A serine, the catalytic nucleophile of Lon protease, sits in a loop at this site on the proteolytic domain of the Mycoplasma genitalium enzyme. Every structure and binding outcome here is a computed prediction, with nothing measured in an assay.

Target: VSLPGIVNGMAYTPTGGDLLPIEVTHVAGKGELILTGNLKQTMRESANVALGYVKANAERFNINPSLFKKIDINIHVPGGGIPKDGPSAGAALVTAIISSLTGKKVDPTVAMTGEITLRGKVLVIGGVKEKTISAYRGGVTTIFMPEKNERYLDEVPKEIVDKLNIIFVKEYSDIYNKLFS

Starting 70-residue minibinder: MKTLKEIVKEIDNILFEIKRALVDAIEYVDSLEDKDEELLDELEDELYEMFLAQQEHYRLFSEYIGDINF

Here is the predicted structure of the unmutated complex.
């Protein structure tokens, strides 16, 4: 589904990889961040970092910085019966927030993974094999992942890697430019 | 006396704490005016090794952990 605020995140489970949408909406409010979907501590911290990064760089993303005090932002990950955690949804969280606030949509065949710092670096992640295979099987054609992870792709079958457009990034702004410019 | 499930979860938590400390170190070094790019690369290599360790722990003990990880 192509709606603003929805971005495919890449996860893994005991049985393999999984694509999970990250859904962001906003409403008139007092600047609250509301997280739902059974998100545990590390993922909740990643959401705060992602919001902090977007706030610090709002003008670069064509977002009025004064907006944040006038809205509440809701971040939801479906599947509330299963706890979700880990830091590698940062890039997807940033993208979903930007998508919601600007109204710009993200193609549903795009997925991404990467831990985001407050300075906008995209850090190396784990589970590359499981995440890449599951994304491919789920119909993803384009994956954004940390540049550092390129050296670890030999774990993924070559026939799968060859069929994907894998875009390696060091900085979040590179993802923004590829998606929204 | 701790159960196996409790021990497995404790190990998982420690692995996350180590990863958080490495991210904190990366952010600190990256914030310096004369930041050491080689040290940043080495710290990110260590971060990746901790992801590998956590993935192996998860693979071995997934029935006790059960979380979906991003």
């Amino acid at each position: 589904v192509s709606l603003p605020g929805i971005v495919n995140g890449m996860a893994y489970t005991p049985t393999g990889g999984d694509l999970l949408p990250i859904e962001v909406t906003h409403v008139a409010g007092k600047g609250e961040l509301i997280l739902t979907g059974n998100l545990k501590q590390t993922m909740r911290e990643s959401a705060n970092v992602a919001l902090g990064y977007v706030k610090a760089n709002a003008e670069r993303f064509n977002i009025n910085p004064s907006l944040f005090k006038k809205i509440d932002i809701n971040i939801h990950v479906p599947g509330g019966g299963i706890p979700k955690d880990g830091p590698s949804a940062g890039a997807a969280l940033v993208t979903a927030i930007i998508s919601s606030l600007t109204g710009k949509k993200v193609d549903p065949t795009v997925a991404m993974t990467g831990e985001i710092t407050l300075r906008g670096k995209v850090l190396v992640i784990g589970g590359v094999k499981e995440k890449t295979i599951s994304a491919y099987r789920g119909g993803v054609t384009t994956i954004f992942m940390p540049e550092k992870n390129e050296r670890y792709l030999d774990e993924v079958p070559k026939e799968i890697v060859d069929k994907l457009n894998i875009i390696f990034v060091k900085e979040y702004s590179d993802i923004y430019n590829k998606l929204f410019s | 006396m701790k159960t196996l499930k409790e021990i497995v979860k404790e190990i998982d938590n420690i692995l996350f704490e180590i990863k958080r400390a490495l991210v904190d170190a990366i952010e600190y070094v990256d914030s310096l005016e004369d930041k050491d790019e080689e040290l940043l690369d080495e710290l990110e290599d260590e971060l990746y090794e901790m992801f590998l360790a956590q993935q192996e722990h998860y693979r071995l003990f997934s029935e006790y952990i059960g979380d979906i990880n991003f």

The binder's two helices meet over the target's Leu123. Helix 2 runs from the target's basic Lys148 and Arg151, along Val124 to Gly126, to Tyr12 and Pro14. A tail then pairs with target backbone and tucks the binder's Phe70 into a largely hydrophobic pocket near Ser88.

With histidine in place of Phe51, midway along helix 2, the modelled interface improves greatly. Phenylalanine lies against the target's Pro87, Ile125 and Gly126; histidine gives up Pro87 but reaches Val124 and hydrogen bonds to its backbone. A polar ring probably suits this exposed main chain better, and the variant becomes the running best.

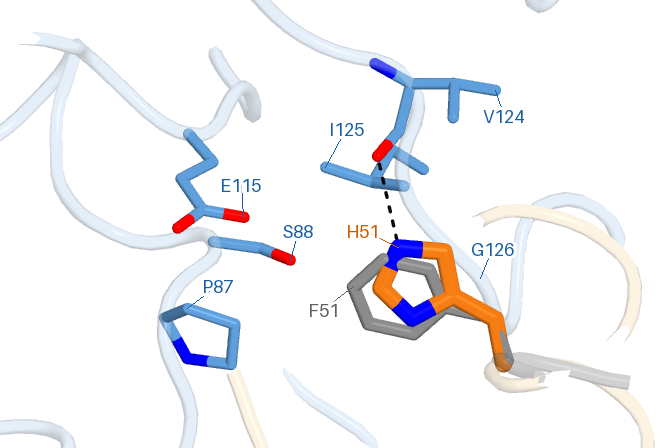
Histidine (orange) in place of Phe51 (gray), with the target's Pro87, Val124, Ile125 and Gly126 in blue. The close-ups each come from a single predicted structure, whose polar contacts are dashed; the description keeps to bonds found in a majority of the models.

Tyrosine in place of His51, methionine in place of Gln55 and phenylalanine in place of Tyr58 make the modelled interaction much weaker. Tyr51 trades the Val124 hydrogen bond for one to the target's Glu115, while Met55 loses glutamine's bonds to Gly127 and Glu130. Phe58 keeps the same neighbours, so the lost polar contacts seem the likelier cause.

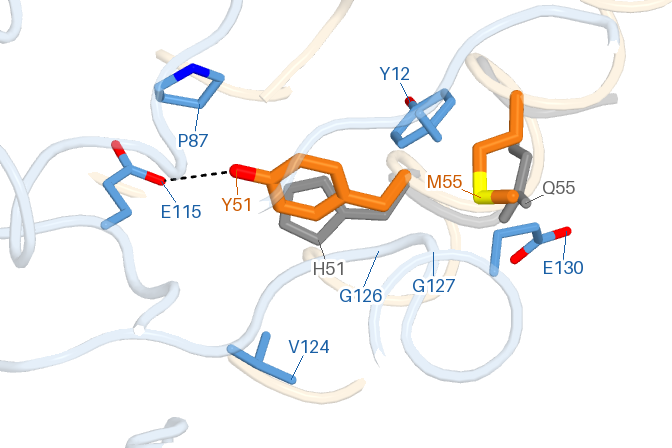
Tyrosine in place of His51 and methionine in place of Gln55, near target Glu115, Val124 and Glu130.

A variant with arginine in place of Asp30, tyrosine in place of His51 and tyrosine in place of Phe70 is far less likely to bind, by the model. The original residues supply a salt bridge to the target's Lys121, the Val124 bond and the pocket's filling. No reliable complex emerges to show which matters most.

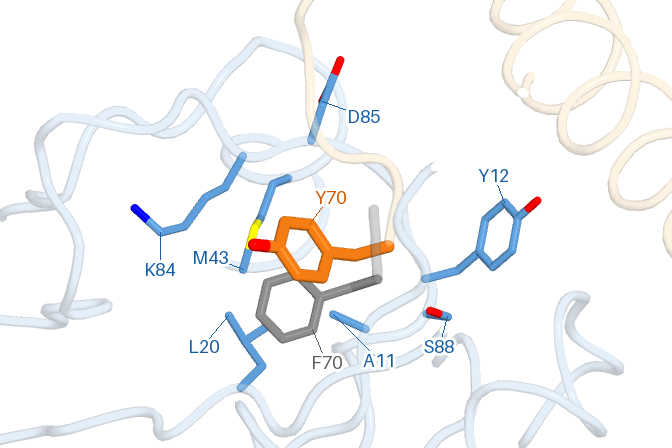
Tyrosine in place of Phe70, among target Ala11, Leu20, Met43 and Lys84.

The modelled interface deteriorates sharply with serine in place of Phe16, methionine in place of His51 and tryptophan in place of Tyr58. On helix 1, Ser16 lets go of the target's Thr42 and Gly86. Met51 keeps histidine's packing without its hydrogen bond, and Trp58 holds the target's Tyr12 but loses Thr13 and Pro14. Each loss may contribute.

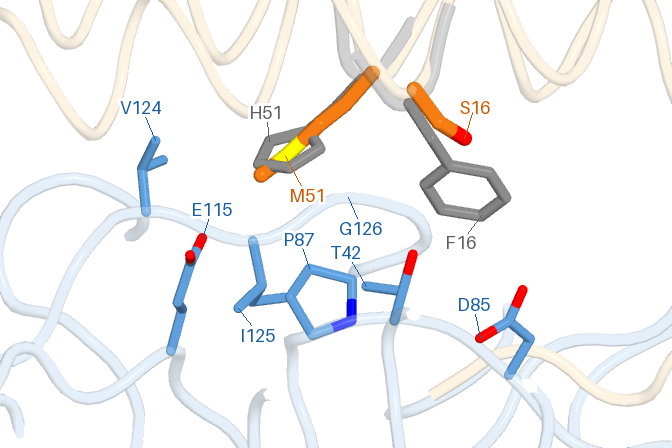
Methionine in place of His51 and serine in place of Phe16, with target Thr42, Val124 and Gly126.

Lysine in place of both Glu27 and Asp41, with isoleucine in place of Glu44, is predicted to be strongly deleterious. Asp41 normally pairs with the target's Lys148 and Arg151, while Glu27 and Glu44 bond to target backbone. The variant's placement is uncertain, but repulsion from that basic patch is plausible.

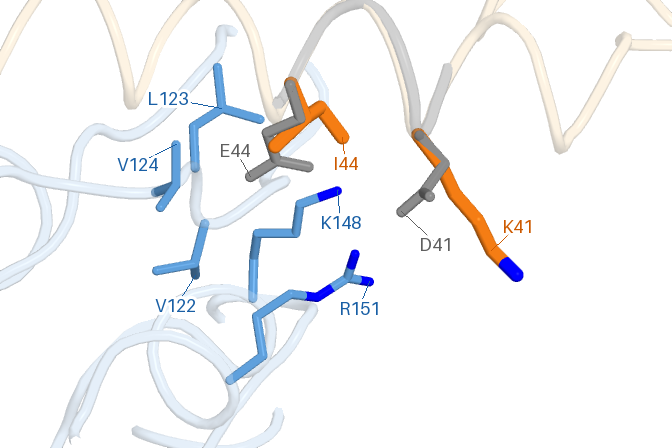
Isoleucine in place of Glu44 and lysine in place of Asp41, laid onto the earlier pose beside target Val124, Lys148 and Arg151.

With aspartate in place of Phe16, histidine in place of Glu27 and proline in place of Asp30, the modelled interaction gets weaker. Asp16 brings a like charge near the target's Asp85, His27 shifts from Thr117 and Leu118 to Arg119, and Pro30 forfeits the Lys121 salt bridge. Proline may also strain helix 1.

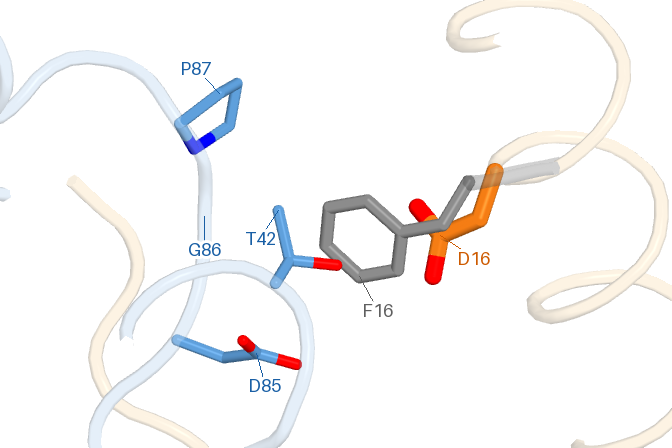
Aspartate in place of Phe16, near target Thr42, Asp85 and Gly86.

Glutamine in place of Glu44 is predicted to be roughly neutral. The amide keeps the bond to the target's Val124 backbone and still rests on Leu123 and Lys148, suggesting that the charge is dispensable. The running best retains glutamate.

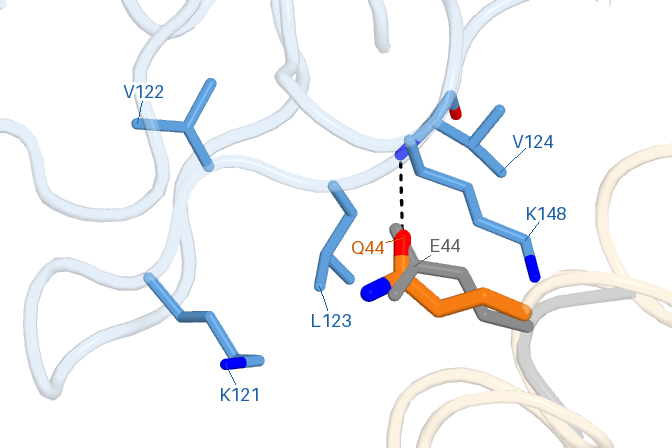
Glutamine in place of Glu44, beside target Leu123, Val124 and Lys148.

Phenylalanine in place of Leu47, on helix 2, leaves the design much less likely to bind, by the model. Leucine nestles against the target's Leu123 and Val124. A rigid ring may not fit there, though the variant cannot be positioned reliably.

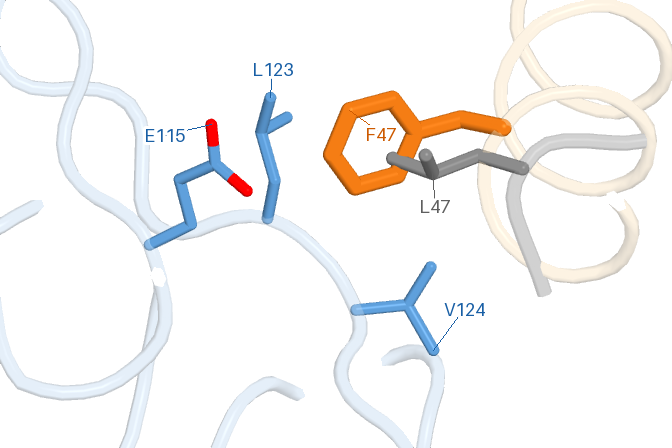
Phenylalanine in place of Leu47, by target Glu115, Leu123 and Val124.

Given tyrosine in place of Phe16, glutamate in place of Asp45 and aspartate in place of Gln55, the modelled interface deteriorates. Tyr16 sits much as phenylalanine does. The binder's longer Glu45 only grazes the target's Arg151, losing aspartate's salt bridges and its bond to Tyr152, and Asp55 drops the bond to Glu130. Keeping the charge at position 45 is apparently not enough to keep its contacts.

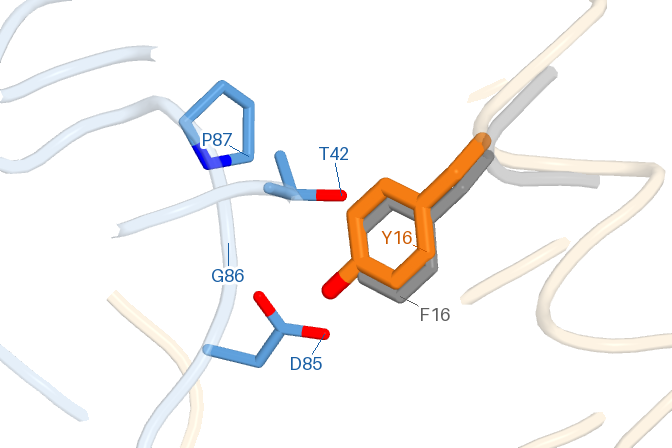
Tyrosine in place of Phe16, next to target Thr42 and Gly86.

Histidine in place of Lys19, glutamine in place of Glu44 and tryptophan in place of Tyr48 make the modelled interaction stronger. Where lysine merely brushes the target's Pro87, His19 hydrogen bonds to Glu115. Trp48 covers the same Val124 and Tyr152 with a larger ring, and the binder's His51 adds a bond to the Gly126 backbone. Since Gln44 alone is about neutral, the other mutations probably drive the gain. All three carry forward.

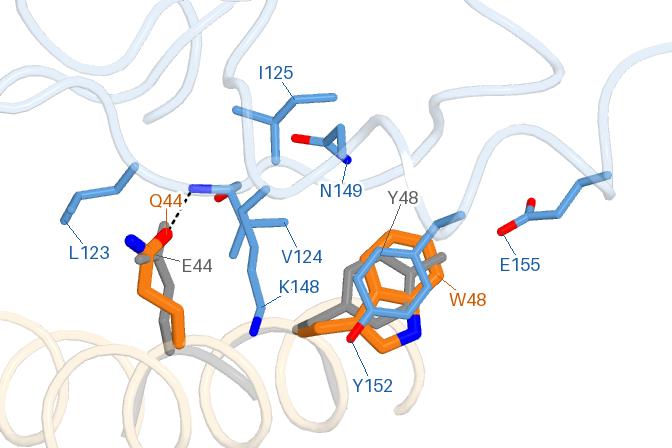
Glutamine in place of Glu44 and tryptophan in place of Tyr48, with target Val124, Lys148 and Tyr152.

Threonine in place of Phe16, valine in place of Trp48 and tyrosine in place of Phe70 are together predicted to be deleterious. Thr16 loses the target's Thr42, and Val48 offers the same partners less surface. Tyr70 leaves the pocket for the target's Tyr12 and Asp85, perhaps because its hydroxyl is costly to bury.

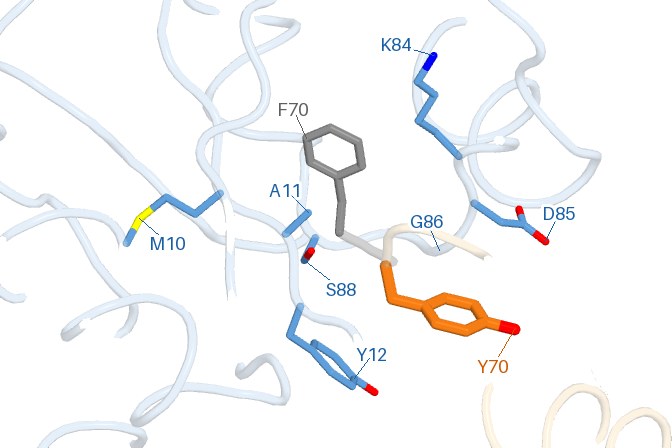
Tyrosine in place of Phe70, with target Ala11, Tyr12, Asp85 and Ser88.

With tryptophan in place of Phe16, glutamate in place of Val23 and threonine in place of Asp67, the design is less likely to bind, by the model. Trp16 touches more of the target, but Glu23 exchanges hydrophobic contact with Leu123 for a position beside the acidic Glu115. In the tail, Thr67 loses the salt bridge to the target's Lys40. These electrostatic costs may outweigh the added packing.

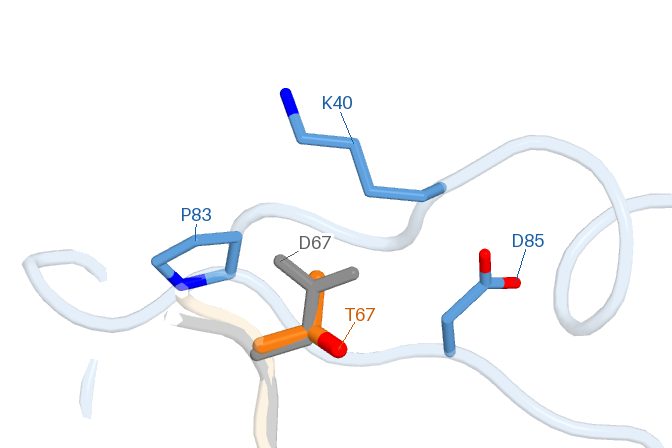
Threonine in place of Asp67, near target Lys40, Pro83 and Asp85.

The modelled interaction gets weaker with glutamate in place of Gln44 and glutamine in place of both Trp48 and Asn69. Here Glu44 lacks the bond to the target's Val124, while Gln69 preserves asparagine's contacts. Gln48 keeps its neighbours and adds a bond to the target's Asn149, which may be poor compensation for a broad aromatic face.

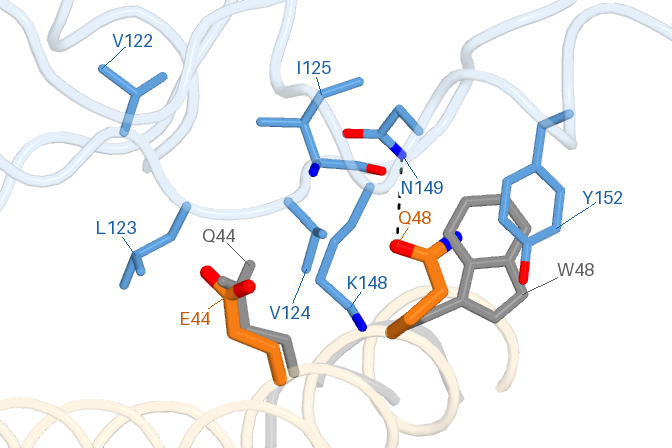
Glutamine in place of Trp48 and glutamate in place of Gln44, beside target Val124, Asn149 and Tyr152.

Lysine in place of Leu47 is predicted to be severely deleterious, and no dependable complex results. The mutation would put a charge where leucine meets the target's Leu123 and Val124. Taken with the phenylalanine variant, this suggests a need for both hydrophobicity and a leucine-like shape.

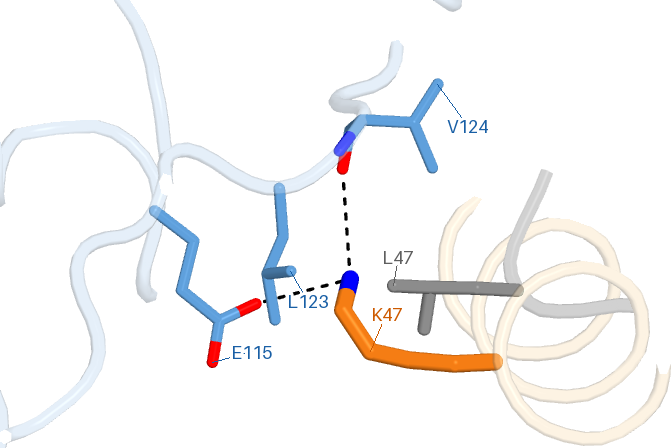
Lysine in place of Leu47, near target Glu115, Leu123 and Val124.

With methionine in place of Tyr58, asparagine in place of Gly66 and glutamine in place of Asn69, the modelled interface improves. Flexible Met58 keeps the target's Tyr12, Thr13 and Pro14. Asn66 settles on Pro14, whereas glycine only skims Ile82 and Pro83, and Gln69 adds contact with Asp85. The tail may fit more snugly, though no single mutation can be credited. All three are kept.

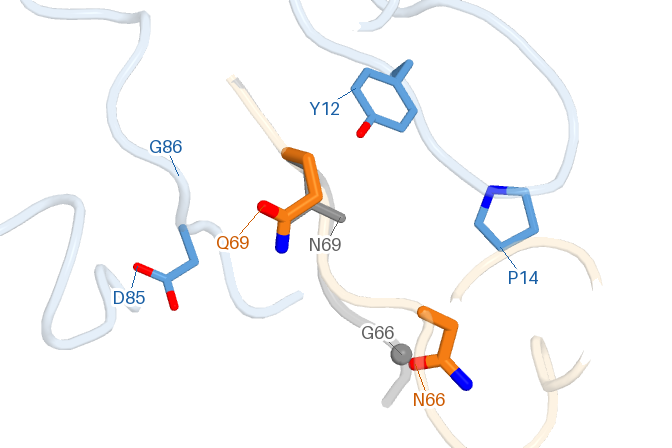
Glutamine in place of Asn69 and asparagine in place of Gly66, with target Tyr12, Pro14 and Asp85.

That variant is the overall best, predicted to be far more likely to bind than the start: MKTLKEIVKEIDNILFEIHRALVDAIEYVDSLEDKDEELLDELQDELWEMHLAQQEHMRLFSEYINDIQF

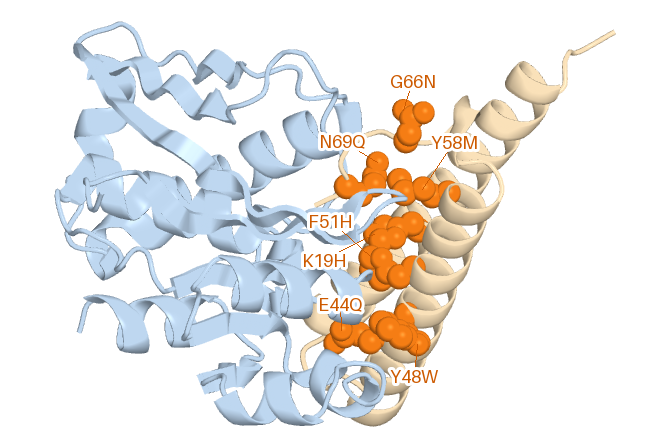
The final complex, with the target pale blue, the binder pale orange and side chains changed from the start as orange spheres.

Against this target, the predictions favor compact aliphatic side chains, the binder's Val23 and Leu47, over Leu123, and a broad aromatic at position 48 against Val124 and Tyr152. The target's exposed backbone suits hydrogen bonding from the binder's Gln44 and especially His51. Around that centre, the preferred designs offer His19 and Gln55 to target glutamates, and aspartates at 30, 41, 45 and 67 to target lysines and arginines. They keep Phe16 on the target's Thr42, Met58 and Asn66 on its Pro14, and a backbone-paired tail with Phe70 in the pocket. The predictions argue most directly against a ring or a positive charge at 47. From combined mutations, they also caution against acids at 16 or 23, lysine facing the basic patch, a longer acid at 45 and a hydroxyl on the ring at 70.